# Designing a minibinder against a bacterial cis-CaaD-like tautomerase domain

The target is a bacterial protein containing a tautomerase cis-CaaD-like domain, and the sequence shown may be just one domain of it.

Target sequence: MPMWKIYVPAGAYTKEQRKAFAESITEVYVNFADLPRFYVVVAFHELPSDTIWVGGDEANDFVRITVDHIARRMPDSDDFRDMAMQAFADAIEPHVSPRGFRWEIHIDETPLQLWWVNGIKPPPAESEAEKEWARLNAAVPYEMV

The binder has 88 residues and meets the target through its first and second helices.

Starting design: SEDDKELNALFKMFKRMMKFLLEKIKKARKSGDPSSKEIARKTIKKLVKVYRVFRKYLEEMAEEGIPNAKDLIRKVDEIMEFALREIQ

In silico complex, binder last:
């Protein structure tokens, strides 16, 4: 987990465009945080034209992104947060800005202890069990040591 | 400790980011065209920014007494020195 909820105008993206968008997001975490790929979940929510409103105006050119960030806690540093947000922006921009869409993202950090995968408490970050989960791209039982 | 494990994970991220950025710079420079030169310039700025952000955070952790932080600052500096030599 991170869990990405991407609210988009209905019909704005094809299946292949959504796949490309989700892959760009996944690569940020894999390349820089060495996360198991299956930890990255991206859900697209298509909303009809009369269901997205910004500042009281109907907004048919707006992509809203919310993220629950669990697997890795971000250091308590504004410079670090800015760097992370820029990496996310770099991954998002190719899929949003060329279409003429405005976009907005925010990230909520969620306690690691309140996150389970297939009924299993995920192993600690950088543990041998997490590396095994990354290699298998699947949650498997492991010994807590 | 949990602090040591978190700092070690952070250092691994730093290494991955620096390696990625350095390879991008080298690839862009081999091309030689004007757009590739601009990519290299912007990527060098990102590499410097990554170094400064990670180093500053480790300095703050060292001031807070986290034992591993001083050793990691030295390692981060060594990687930056290597990266600068590779760019020249």
């Amino acid at each position: 987990m991170p869990m990405w909820k991407i609210y988009v105008p209905a019909g704005a993206y094809t299946k292949e465009q959504r796949k490309a968008f989700a892959e760009s997001i996944t690569e940020v975490y894999v390349n820089f945080a060495d996360l198991p790929r299956f930890y990255v979940v991206v859900a697209f929510h298509e909303l009809p034209s009369d269901t997205i409103w910004v500042g009281g105006d109907e907004a048919n050119d707006f992509v809203r992104i919310t993220v629950d960030h669990i697997a890795r806690r971000m250091p308590d540093s504004d410079d670090f947060r800015d760097m992370a947000m820029q990496a996310f922006a770099d991954a998002i921009e190719p899929h949003v800005s060329p279409r003429g869409f405005r976009w907005e993202i925010h990230i909520d950090e969620t306690p690691l202890q309140l996150w389970w995968v297939n009924g299993i408490k995920p192993p600690p970050a950088e543990s041998e069990a997490e590396k095994e989960w990354a290699r298998l791209n699947a949650a498997v039982p492991y010994e807590m040591v | 400790s949990e602090d040591d494990k978190e700092l070690n994970a952070l250092f691994k991220m730093f290494k991955r980011m620096m390696k990625f950025l350095l390879e991008k710079i080298k690839k862009a420079r081999k091309s030689g065209d004007p757009s590739s030169k601009e990519i290299a310039r912007k990527t060098i700025k990102k590499l410097v920014k990554v170094y400064r952000v990670f180093r500053k955070y480790l300095e703050e952790m060292a001031e807070e007494g986290i034992p591993n932080a001083k050793d990691l600052i030295r390692k981060v500096d060594e990687i930056m020195e290597f990266a600068l030599r590779e760019i020249q």

The site combines helical surfaces bearing the target's Phe32, Phe80 and Met83 with loops carrying Pro75 and Ala125. Acidic target residues, including Asp34, Asp79, Asp90 and Glu126, lie around it. All structures and binding effects described here come from computation, not from experiment.

## The helices facing Phe32, Phe80 and Met83

The first mutant carries Met13→Tyr, at a helix 1 position where methionine rests against the target's Phe32 and Phe80. The replacement appears to impair predicted binding. No reliable bound structure emerges, but a rigid aromatic ring may fit poorly where a flexible chain lay. The starting design remains the best design so far.

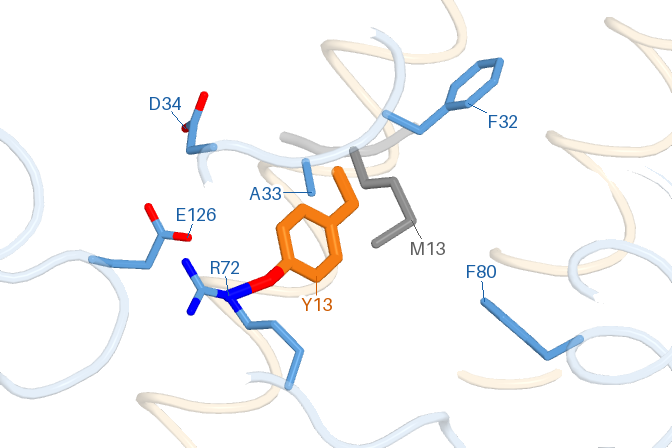
Met13→Tyr near the target's Phe32 and Phe80, with the old side chain gray, the new one orange and target residues blue. Each close-up shows one of several predicted models, with close polar atoms joined by dashes; only those that persist from model to model count as bonds in the text.

The next mutant combines Arg16→Glu and Met17→Phe. The binder's Arg16 forms a salt bridge with the target's Asp34, while Met17 touches Phe32 and Met83. Against the best design so far, the predicted advantage goes to the existing design, and the mutant's placement is uncertain. Glutamate could repel Asp34, or phenylalanine could crowd its neighbors; the pair cannot separate these explanations.

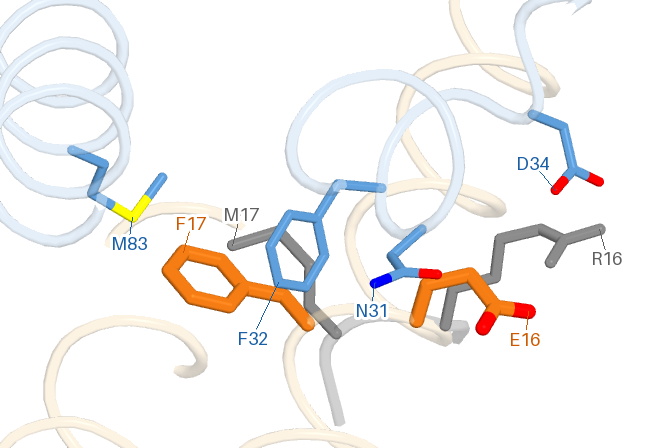
Arg16→Glu and Met17→Phe beside the target's Phe32, Asp34 and Met83.

On helix 2, Lys46→Tyr and Val50→Glu replace a lysine paired with the target's Asp90 and a valine lying against Met83. They make for a far worse binder in the prediction, with no dependable bound arrangement. Losing the charge pair, pressing a carboxylate against a nonpolar surface, or both could be responsible.

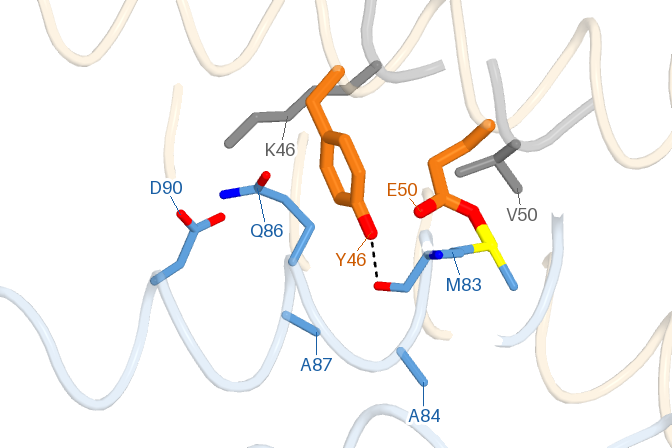
Lys46→Tyr and Val50→Glu with the target's Met83, Ala87 and Asp90.

## Along helix 1

The binder's Arg29 has no consistent contact with the target. Once Arg29→Leu is made, the binder is expected to grip about as tightly as the best design so far. Leucine also stays clear of the target, which probably explains the indifference. The replacement is not kept.

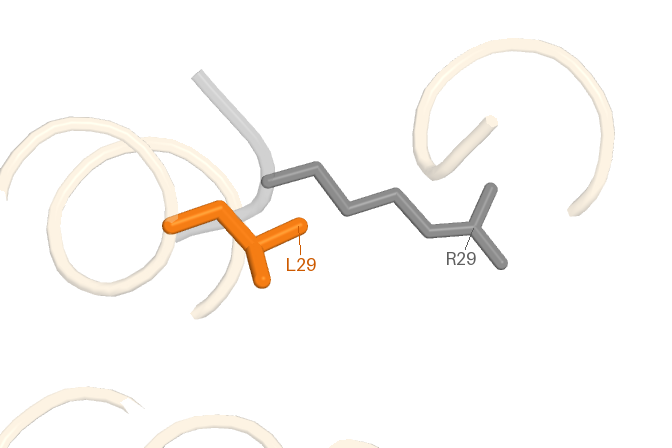
Arg29→Leu, with no target residue near enough to be drawn.

Met13→Ile returns to the methionine that touches the target's Phe32 and Phe80. Its predicted effect is to leave binding essentially as it was, and methionine stays. Isoleucine only grazes Phe32 and Ala33. Together with the tyrosine result, this suggests that the position accepts looser packing more readily than added bulk.

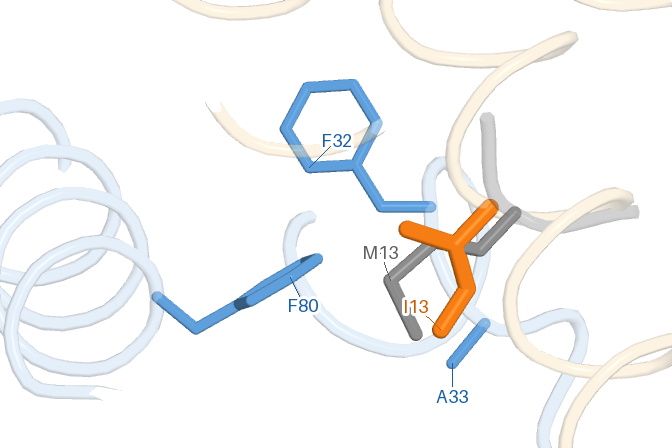
Mutant Met13→Ile near the target's Phe32, Ala33 and Phe80.

Arg16→Asn removes the charge that pairs with the target's Asp34. It appears to have almost no effect on computed binding and is not adopted here. Asparagine hydrogen-bonds to Asp34, so a neutral polar contact may substitute adequately for the salt bridge.

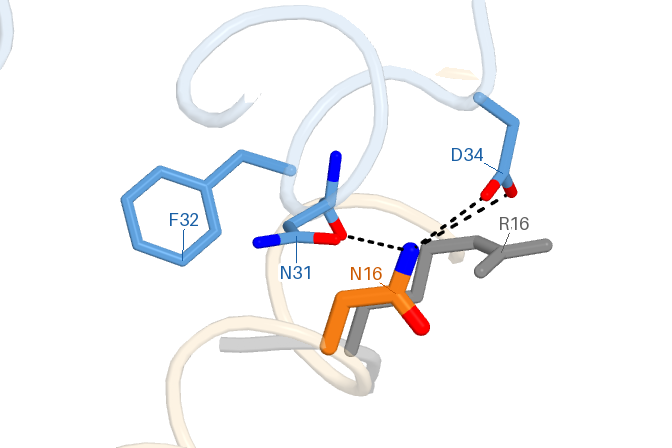
Arg16→Asn beside the target's Asn31, Phe32 and Asp34.

Phe20→Leu changes a binder ring that leans on the target's Phe32. The predicted comparison with the best design so far is roughly a tie, and phenylalanine is retained. Leucine contacts both Asn31 and Phe32, suggesting that nonpolar coverage is sufficient without an aromatic ring.

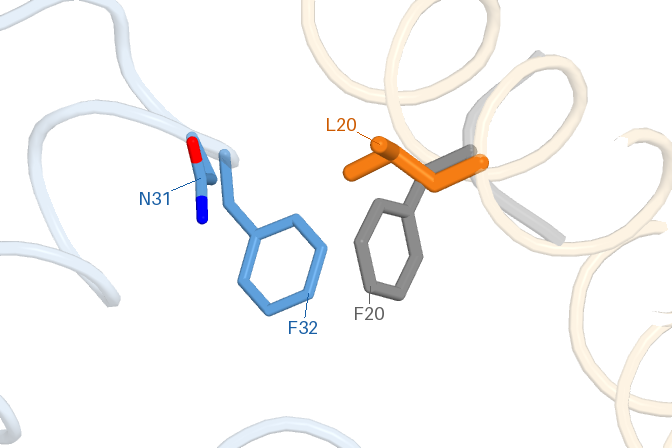
Phe20→Leu against the target's Asn31 and Phe32.

## Contacts with the target's loops

Tyr57→Asn shortens a helix 2 residue that lies against the target's Pro75 and Ser77. This makes for a worse predicted binder, whose position on the target cannot be established. Aromatic rings often stack well on proline, and a small amide probably cannot supply the same broad surface.

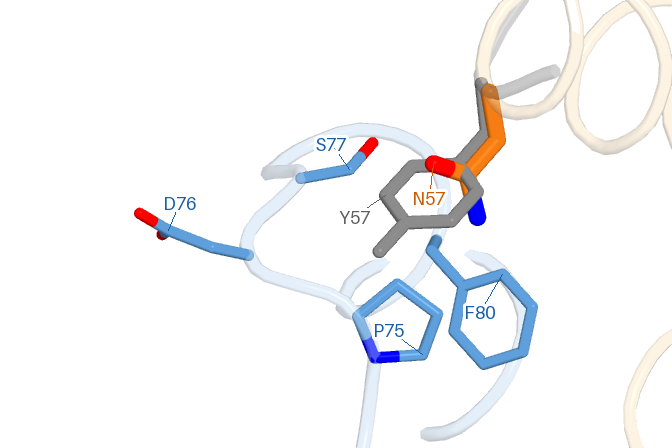
Tyr57→Asn near the target's Pro75, Ser77 and Phe80.

Leu10→Ile and Arg16→Leu alter the leucine touching the target's Pro75 and Phe80 and the arginine paired with Asp34. With both made, the modelled grip is about as tight as before, and neither is kept. Ile10 preserves leucine's contacts, while Leu16 settles against Phe32, Ala33 and Asp34. The binder's Phe20 gains Asn31, but Ala9 loses Glu126 and Met13 loses Phe32. These gains and losses may balance.

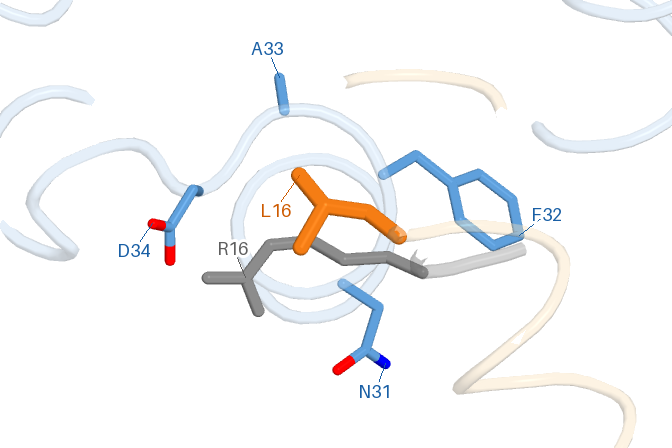
Arg16→Leu beside the target's Phe32, Ala33 and Asp34.

Lys12→Ser removes a lysine that pairs with the target's Glu126 but also approaches the positively charged Lys131. It leaves predicted binding much as it was and is not carried forward. Serine merely brushes Glu126, and the binder's Ala9 loses touch with that residue. Relief of repulsion may offset the lost attraction.

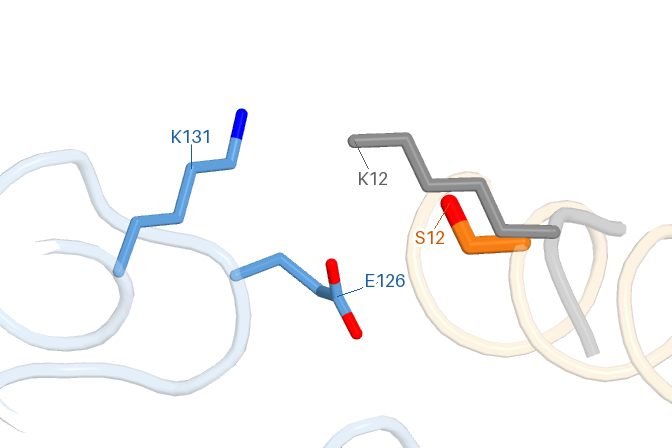
Lys12→Ser with the target's Glu126 and Lys131.

## The aromatic patch and its borders

Met13→Trp places another side chain where methionine meets the target's Phe32 and Phe80. It appears to impair binding in the model, and no trustworthy complex results. Both large aromatics have fared poorly while isoleucine is tolerated, which points to limited room.

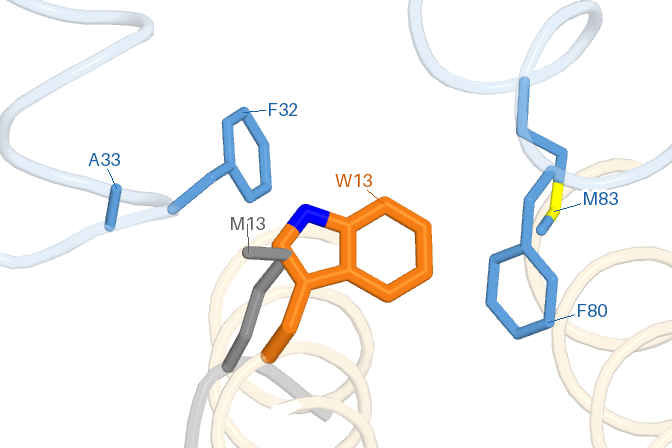
Met13→Trp among the target's Phe32, Phe80 and Met83.

Arg16→Thr again replaces the binder's partner for the target's Asp34. Against the best design so far, the prediction is close to a tie, so arginine stays. Threonine lightly touches Val30, Asn31 and Asp34, and the binder's Phe20 reaches Asn31. With several uncharged residues tolerated here, the salt bridge seems dispensable.

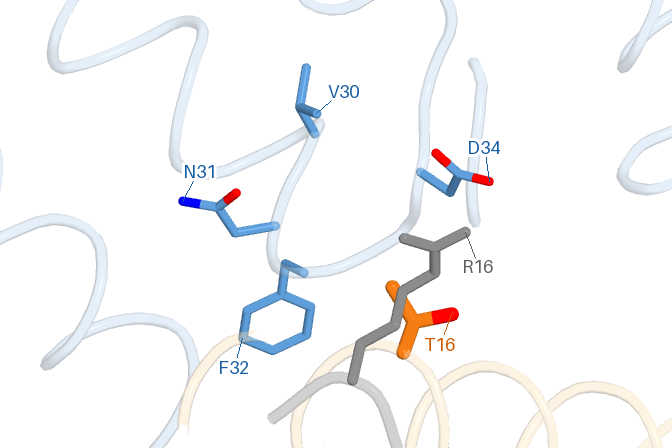
Arg16→Thr near the target's Val30, Asn31 and Asp34.

Arg16→Asn is now paired with Val53→Asp. The arginine contacts the target's Asp34, and the valine nestles against Asp79, Phe80 and Met83. The pair makes for a much worse predicted binder with no well-defined bound position. Because Arg16→Asn alone changes little, Val53→Asp is the likely cause: it would put a negative charge against nonpolar side chains and next to Asp79.

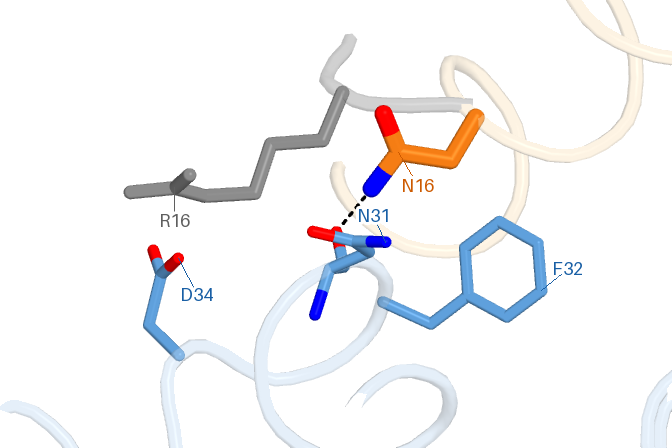
Arg16→Asn with the target's Asn31, Phe32 and Asp34.

## Around Glu126, Phe32 and Met83

Ala9→Val enlarges a small helix 1 residue that touches the target's Glu126. Once it is made, the binder is predicted to grip more tightly, and this mutant becomes the best design so far. Valine reaches Ala125 as well as Glu126, probably filling space that alanine leaves open. The binder's Arg16 gains contact with Ala33 and takes over the Glu126 salt bridge from Lys12, which now simply rests against that residue. Met13 loses contact with Phe32.

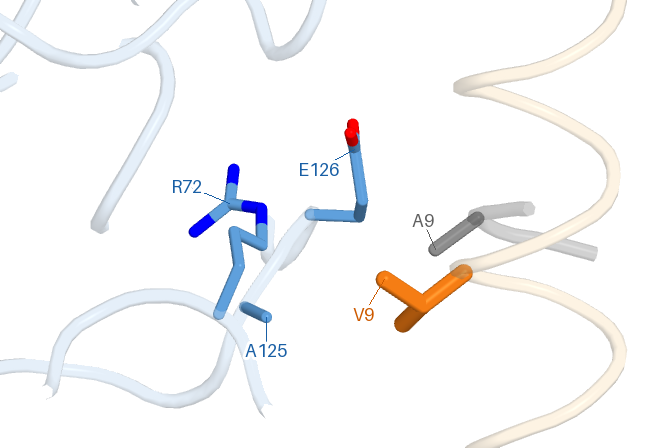
Ala9→Val near the target's Arg72, Ala125 and Glu126.

On this background come Arg16→Asn and Leu21→Tyr. The arginine now touches the target's Phe32 and Ala33 and pairs with Asp34 and Glu126, whereas the leucine makes no lasting target contact. Together, the replacements boost predicted binding, and both enter the best design so far.

Asn16 lies against Phe32 and hydrogen-bonds to its backbone and to Asp34, while Tyr21 also reaches Phe32. The binder's Lys12 pairs with Asp34 and Glu126 and is no longer close to Lys131, and Met13 gains contact with Phe80. Fuller coverage of Phe32 and better charge pairing may both help. Neither replacement is tested alone on this background, so neither can take the credit.

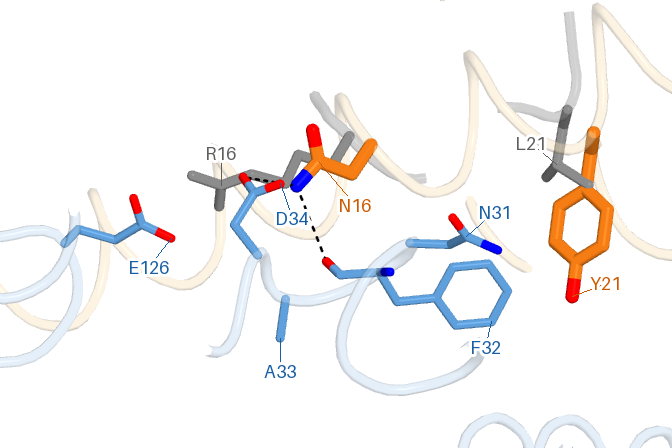
Arg16→Asn and Leu21→Tyr around the target's Phe32, Asp34 and Glu126.

Val9→Leu and Phe54→Trp enlarge the valine touching the target's Ala125 and Glu126 and the phenylalanine touching Phe80 and Met83. They appear to impair predicted binding, and both are discarded. The new residues keep the same partners, and the binder's Tyr57 gains Phe80, but Met13 loses Phe80 and Tyr21 loses Phe32. Extra bulk at either position may shift helix 1 away from the aromatic patch.

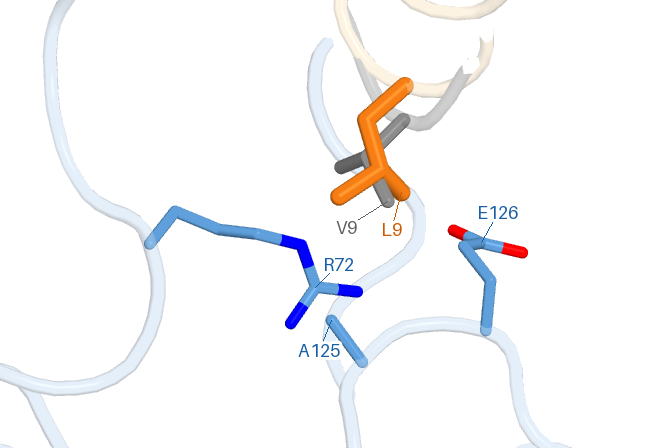
Val9→Leu near the target's Arg72, Ala125 and Glu126.

Lys49→Asn changes a helix 2 residue with no stable target contact. Against the best design so far, the predicted advantage goes to the mutant, and the replacement is kept. Asparagine makes only glancing contact with the target's Met83, too little to explain the gain.

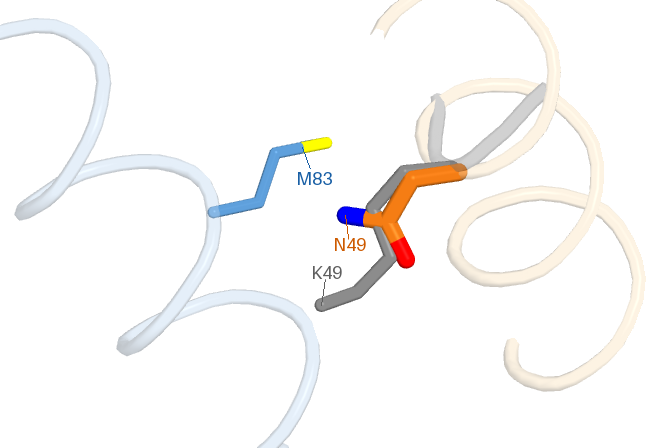
Lys49→Asn beside the target's Met83.

## The complete interface

The best design overall carries Ala9→Val, Arg16→Asn, Leu21→Tyr and Lys49→Asn. It is predicted to bind far better than the starting design, and its interface is modelled with confidence.

Final design: SEDDKELNVLFKMFKNMMKFYLEKIKKARKSGDPSSKEIARKTIKKLVNVYRVFRKYLEEMAEEGIPNAKDLIRKVDEIMEFALREIQ

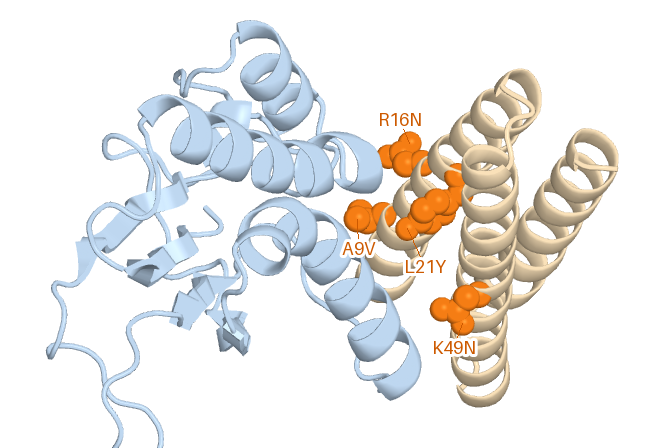
The final complex, with the target pale blue, the binder pale orange and side chains that differ from the start as orange spheres.

The predictions favor close nonpolar packing over the target's Phe32, Phe80 and Met83. The binder's Met17, Phe20 and Tyr21 cover Phe32, with leucine also acceptable at position 20. Leu10, Met13, Val50, Val53 and Phe54 cover the Phe80 and Met83 surface. Toward the loops, the favored choices are valine at binder position 9, against Ala125 and Glu126, and tyrosine at 57, against Pro75.

Around this center, the binder's Lys12 pairs with Asp34 and Glu126, Lys46 with Asp90, Arg52 and Lys56 with Asp79, and Glu6 with Arg73. Not every such pair seems necessary: binder position 16 needs no positive charge, and asparagine there supplies hydrogen bonds. Asparagine is also favored at 49, for unclear reasons.

The predictions argue against large aromatics at binder position 13, a small polar residue at 57 and an acidic residue at 53. Acids at 16 and 50, phenylalanine at 17, tyrosine at 46, leucine at 9 and tryptophan at 54 also warrant caution, although each was tested only as part of a pair.